# Fitting a nanobody to a RelE/ParE family toxin

A surface that mixes hydrophobic side chains with charged ones poses a double problem: a binder must cover the former without stripping the latter of water and leaving them unpaired. This site on a type II toxin-antitoxin system RelE/ParE family toxin is such a surface, with leucines and a phenylalanine lying among arginines, a lysine and a glutamate. Nothing here is measured, as all structures and outcomes are computed predictions.

Target sequence: MSRCTVNFTRAALKELNKPDKPLRRRILAAITLLEENPRPDGVKKLAGDENAWRIRIEDYRVLYEIHDGKLLVVIFRAAHRREVYRGR

Starting nanobody: QVQLVETGGGLVQPGGSLRLSCTASGFSFIIRILNWVRQAPGKGLEWLSGILIIFGDISYADSVKGRFTISRDNAKNTLYLQMNSLQPDDTAVYFCARTKRPDVDDSLSGIAYWGQGTQVTVSS

Backbone model:
Amino acid sequence: MSRCTVNFTRAALKELNKPDKPLRRRILAAITLLEENPRPDGVKKLAGDENAWRIRIEDYRVLYEIHDGKLLVVIFRAAHRREVYRGR
Amino acid sequence: QVQLVETGGGLVQPGGSLRLSCTASGFSFIIRILNWVRQAPGKGLEWLSGILIIFGDISYADSVKGRFTISRDNAKNTLYLQMNSLQPDDTAVYFCARTKRPDVDDSLSGIAYWGQGTQVTVSS
């Protein structure tokens, strides 16, 4: 079983720095599971996007791309559910 | 296969300085907390410092605060410990260590992965 490398866009890093430290650590813990399985139980492939996947952590949503040929996950959003779908 | 490999240990005189390196592989470096821990001869483990790599959130044990500096180079997947003003009681095996999850506090209780250690000896 191949493990993926997890990277972040600058926008995702900035968003991840907004929650308080305990919450962002819990979000990061969920992101670490993508190393072993980029499509965990409960993941959703977002309609209308070619390569956009979502996991949920409390009121936060983490959006990411999966690049299977490179064994790479790129986190491009990590925002509160009320903001993540506003075209940000 | 998580691997943590420490280098840079050696013999140094009291008052001297030494920089330890830890090269990490087998996991995404940026999303982890990495730590330095030491074990002096005949003593238990002593947590020294930890860093949440992605944000650079750093903690130090009181015993080394002001003398030791933790840092990292994300491009090289490498953790560093700069040790200044070394004294004989800093003599120990120094370990690079990783928590299992980033939501665990910087402490011994959360550490799940260890390097082999590197010997630091502070002696005249």

Numbering is sequential along each chain and follows no antibody scheme. At the start, the binder's CDR1 loop meets target strand residues V6 and F8 and helix residues T32 and E35. CDR2 and CDR3 lie mainly against the target's helices.

## Round 1: G26D

Predicted affinity improves with G26D, and this variant becomes the parent, the best design so far, from which the next variant is made. In CDR1, G26 only grazes target R3, and the aspartate has no steady partner. A few packing contacts disappear elsewhere, so the contacts do not explain the gain.

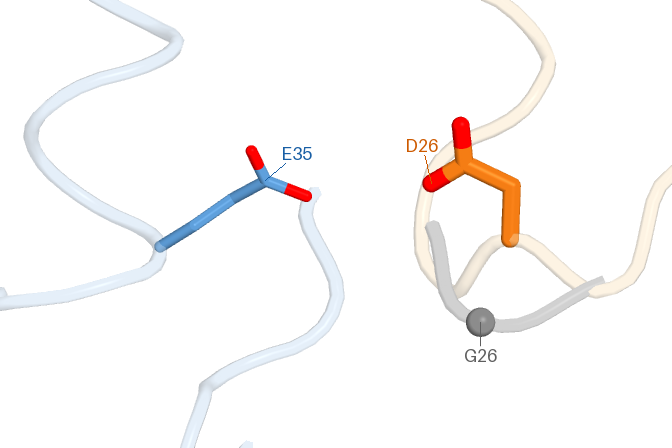
G26D near target E35, with the old binder laid onto the new pose, the old side chain gray, the new one orange and the target blue. In every panel, a dashed line is a polar contact in that particular model; a bond that most other predictions lack is treated as absent in the text.

## Round 2: I31R

Variant I31R is predicted to be a much poorer binder and is set aside. The parent's CDR1 isoleucine rests against target F8 and T32, whereas the variant cannot be placed reliably. A long, charged side chain is probably ill suited to this largely nonpolar spot.

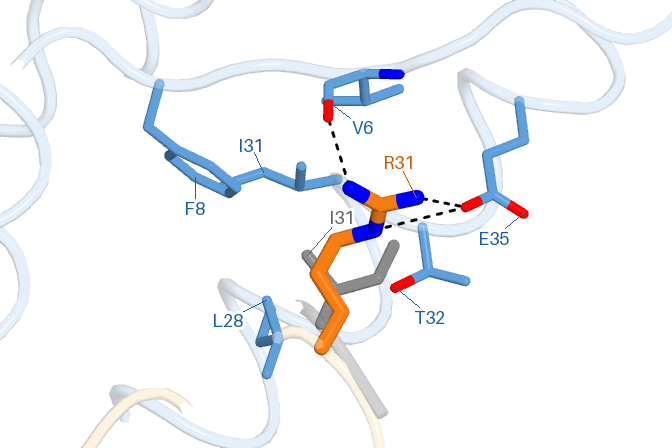
Binder substitution I31R among target V6, F8, L28, T32 and E35.

## Round 3: I31V and D103L

Relative to the parent, I31V with D103L greatly weakens the modelled association, and neither is kept. Valine shortens the side chain touching target F8 and T32, while leucine removes a CDR3 negative charge beside target R25, R26 and A29. Either could be costly, but the variant has no dependable pose and their effects cannot be separated.

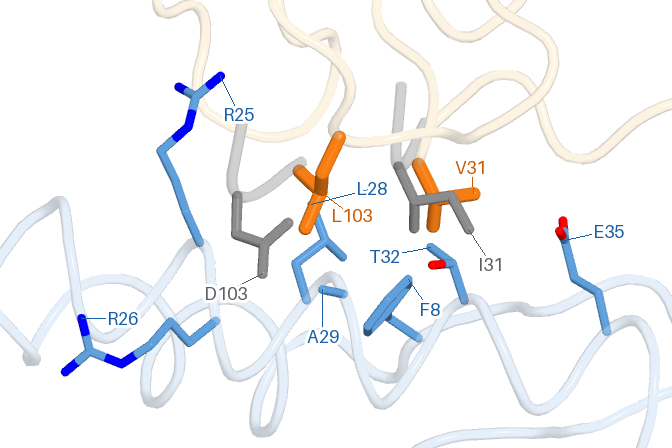
I31V and D103L with target F8, R25, R26, A29 and T32.

## Round 4: R32Y and D106F

The predicted effect of R32Y with D106F is much stronger binding, and both pass into the new parent. In CDR1, R32 forms a salt bridge with target E35. The tyrosine instead hydrogen-bonds to E35 and lies against both it and target T32.

In CDR3, F106 brushes target R25, where D106 has no lasting contact, and the backbone of binder V104 gains a hydrogen bond to the same arginine. The substitutions arrive together, so neither can take sole credit.

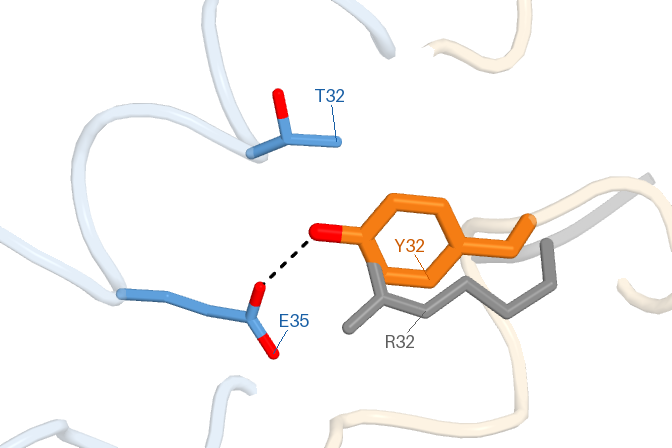
R32Y beside target T32 and E35.

## Round 5: S28T

Predicted affinity is essentially unaltered by S28T, so the parent keeps serine. This CDR1 residue hydrogen-bonds to the backbone of target V6 and, through both side chain and backbone, to target E35. Threonine preserves these bonds, presumably because it too offers a hydroxyl on a short side chain.

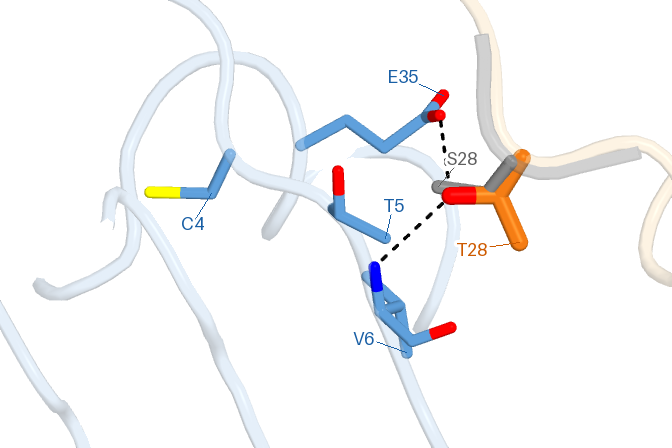
S28T with target C4, T5, V6 and E35.

## Round 6: Y32T

Variant Y32T behaves in the prediction as a severely compromised binder and is dropped. The tyrosine's packing against target T32 and E35 vanishes, along with its hydrogen bond, and threonine finds no steady partner. A hydroxyl alone seems insufficient without the reach and surface of the ring.

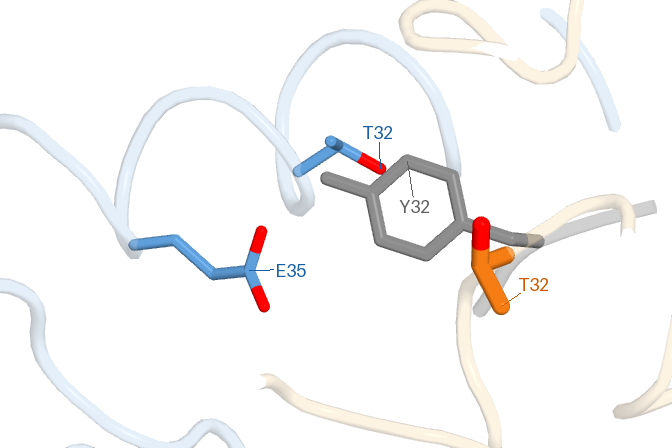
Binder substitution Y32T opposite target T32 and E35.

## Round 7: L52I

Compared with the parent, L52I leaves the computed association about the same, and leucine stays. In CDR2, L52 touches target R25 and L28, while isoleucine retains only R25. The position appears to tolerate a modest change in hydrophobic shape.

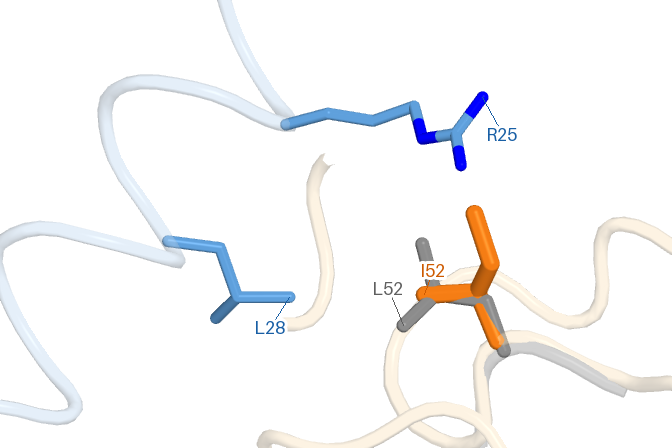
L52I next to target R25 and L28.

## Round 8: G56N

Binding is expected to get stronger with G56N, which joins the parent. Neither glycine nor asparagine at this CDR2 position makes a persistent target contact, and binder S28 and I31 lose some packing. An effect on loop conformation is possible, but the contacts offer no explanation.

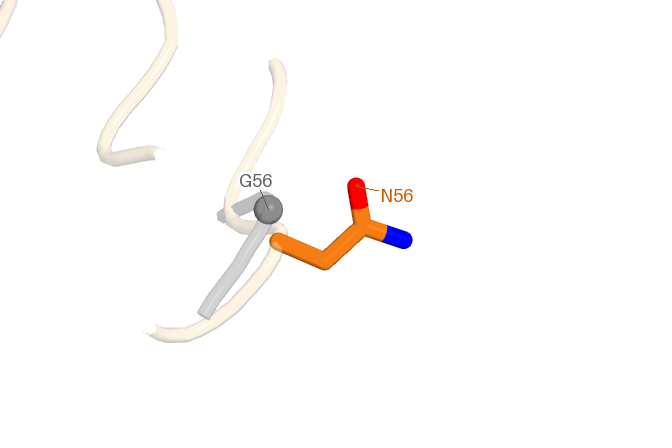
G56N, with no target residue close enough to draw.

## Round 9: S28R and F55S

Predicted affinity falls sharply for S28R with F55S, and the parent stands. Arginine gives up the serine's hydrogen bonds and leans on target T5. In CDR2, F55 spans target L16, N17, R24, R25 and L28, whereas serine reaches only R24. Lost hydrogen bonding and lost packing may both contribute.

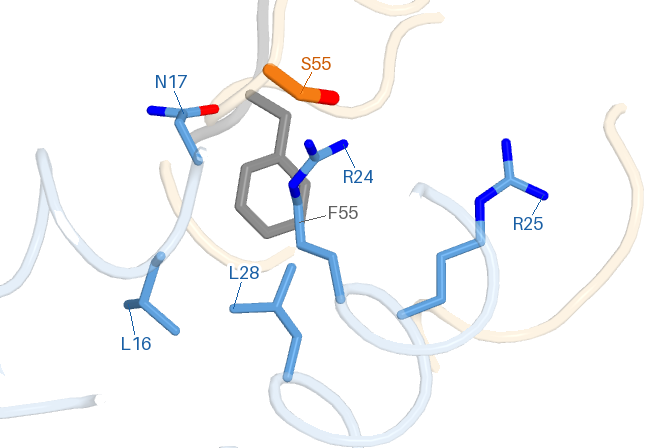
F55S with target L16, N17, R24, R25 and L28.

## Round 10: Y32K and F55E

The variant carrying Y32K and F55E is modelled as a far weaker binder and is discarded. Lysine forms a salt bridge with target E35, and glutamate pairs with target R24 and R25. However, both aromatic rings are gone, and binder I30 and I31 lose their respective contacts with target F8 and T32. Complementary charges apparently cannot repay the lost packing.

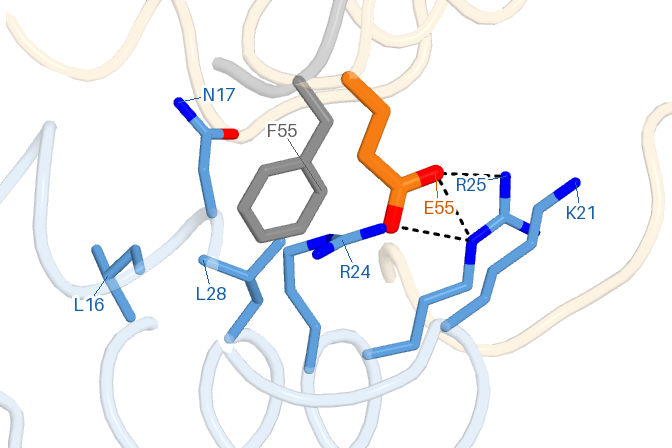
F55E among target L16, N17, K21, R24, R25 and L28.

## Round 11: P102N and D103Q

Relative to the parent, P102N with D103Q greatly weakens the predicted association, so neither is retained. The CDR3 proline sits against target L28, A29 and T32, whereas asparagine touches target L33 and makes a backbone hydrogen bond to T32. Glutamine loses the aspartate's contact with target R25 and only skims A29. The loop may miss the rigid proline ring, the negative charge, or both.

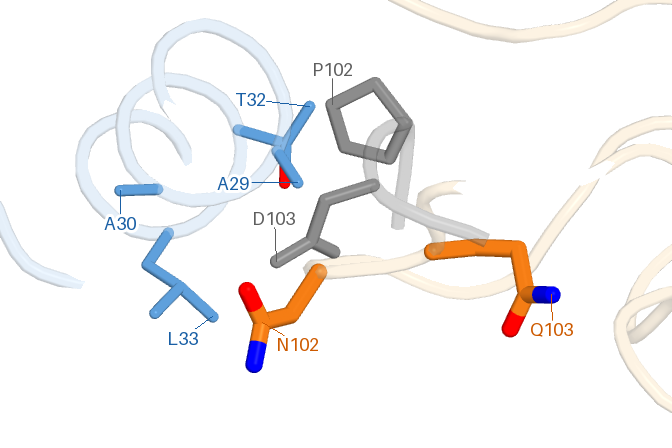
P102N and D103Q near target A29, A30, T32 and L33, with the old binder laid onto the new pose.

## Round 12: F55I and P102Y

The expected effect of F55I with P102Y is much weaker binding, leaving the parent unchanged. Both original residues lie against helical parts of the target, including L28, and the variant yields no trustworthy arrangement. Isoleucine may cover too little surface, or tyrosine may crowd the space that proline fills.

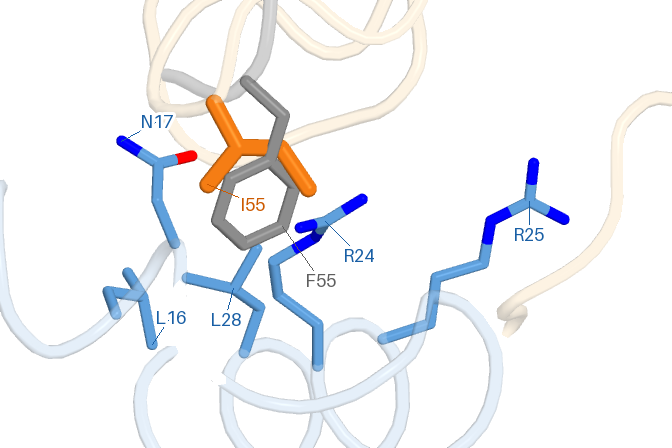
F55I with target L16, N17, R24, R25 and L28.

## Round 13: F27R and D57W

Computed affinity is lower for F27R with D57W, and the pair is not kept. Binder position 27, in CDR1, trades a glancing contact with target E35 for equally faint ones with T5 and N7. In CDR2, tryptophan lies along target K21, R24 and R25 but cannot reproduce the aspartate's salt bridges to them. That loss is a plausible cause, though it is not tested alone.

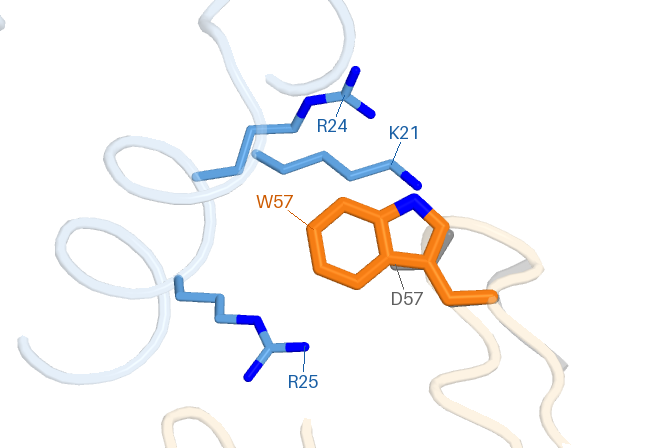
D57W beside target K21, R24 and R25.

## Round 14: Y32A

Variant Y32A is predicted to bind far more weakly, so tyrosine remains. Alanine keeps neither the packing against target T32 and E35 nor the hydrogen bond to E35. Together with Y32T, this single substitution suggests that small side chains cannot bridge the gap here.

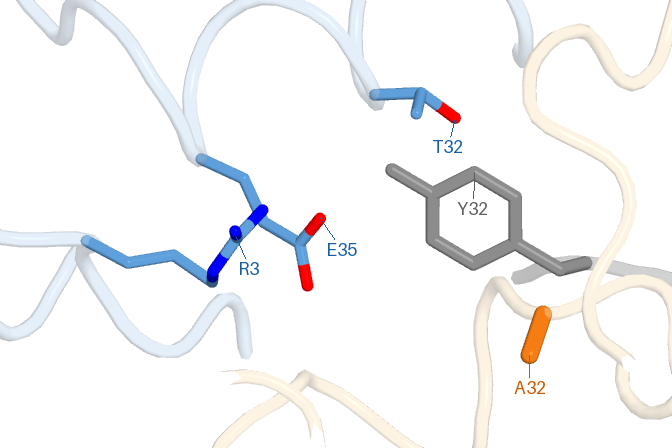
Y32A with target R3, T32 and E35.

## Round 15: D57E

Against the parent, D57E makes no appreciable difference to the modelled association, and aspartate is retained. Glutamate preserves the salt bridges to target R24 and R25, while the one to K21 becomes a packing contact. Either acid seems to suit this flexible, basic cluster.

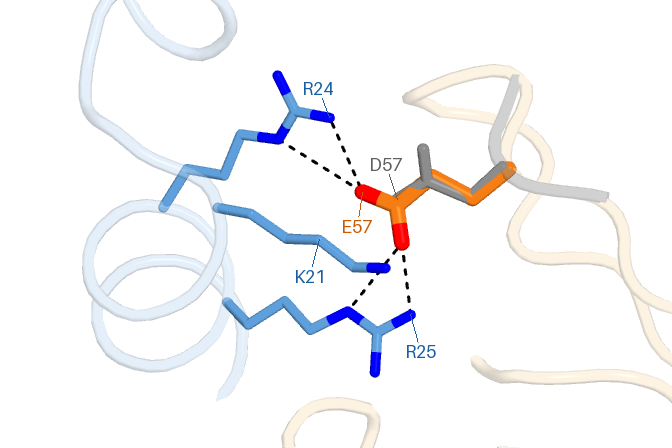
D57E facing target K21, R24 and R25.

## Round 16: F27K and S28L

Binding is expected to get much weaker with F27K and S28L, and both are left behind. Lysine loses the phenylalanine's faint contact with target E35. Leucine touches target T5, V6 and E35 but makes none of the serine's hydrogen bonds, and binder I30 parts from target F8. This fits a preference for a small hydroxyl residue at binder position 28, although F27K may share the cost.

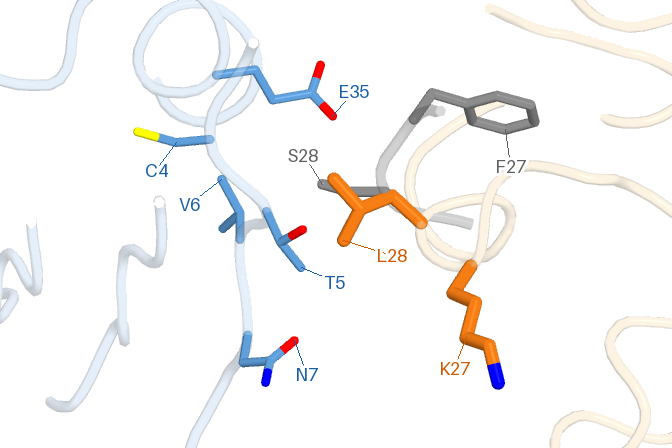
S28L and F27K with target C4, T5, V6, N7 and E35.

## Round 17: V104D

Predicted affinity is severely compromised by V104D, so the parent keeps valine. The backbone hydrogen bond from this CDR3 position to target R25 survives, but binder D57 loses its salt bridge to that arginine. The added carboxylate may disturb the local charge pairing, though the contacts hardly account for so large a drop.

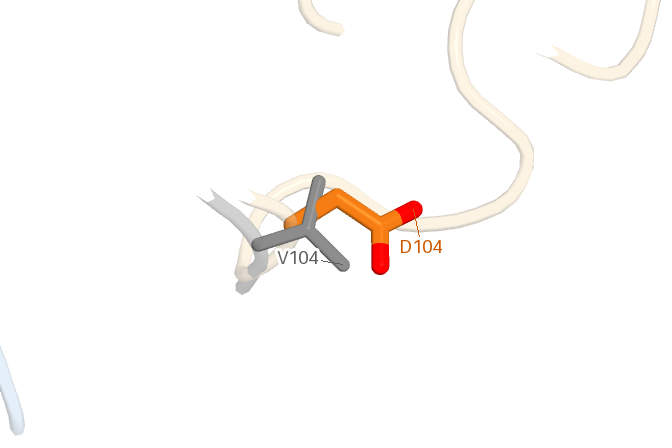
V104D, with no target residue near enough to be shown.

## The resulting design

The best design overall is the parent established in round 8, carrying G26D, R32Y, G56N and D106F. It is predicted to bind far better than the start, and its interface is modelled with confidence.

Final nanobody: QVQLVETGGGLVQPGGSLRLSCTASDFSFIIYILNWVRQAPGKGLEWLSGILIIFNDISYADSVKGRFTISRDNAKNTLYLQMNSLQPDDTAVYFCARTKRPDVDFSLSGIAYWGQGTQVTVSS

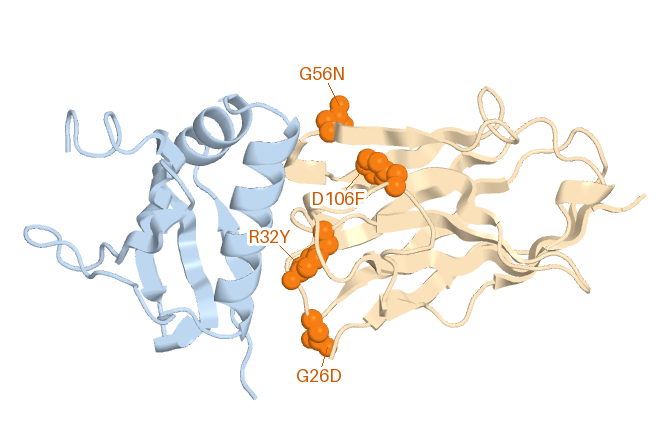
The whole final complex, with the target pale blue, the binder pale orange and the side chains that differ from the start as orange spheres.

## What this target wants from a binder

Around target V6, F8, T32 and E35, the predictions favor serine or threonine at binder position 28, hydrophobic packing from I30 and I31, and tyrosine at 32. Arginine at 31 and small residues at 32 are each strongly disfavored on their own.

Along the target's helices, the favored binder presents leucine or isoleucine at 52, nonpolar surface from I54, F55 and P102, and either acid at 57 facing target K21, R24 and R25. Support for F55, P102 and the neighboring D103 comes from paired substitutions, while I30 and I54 are never varied. Binder D26 and N56 are also favored, despite having no steady target contact.

The predictions argue against trading the aromatic rings at binder positions 32 and 55 together for salt bridges, and against adding an acid at 104. Even on this basic surface, they favor designs that keep their close packing and hydrogen bonds over those that simply add complementary charge.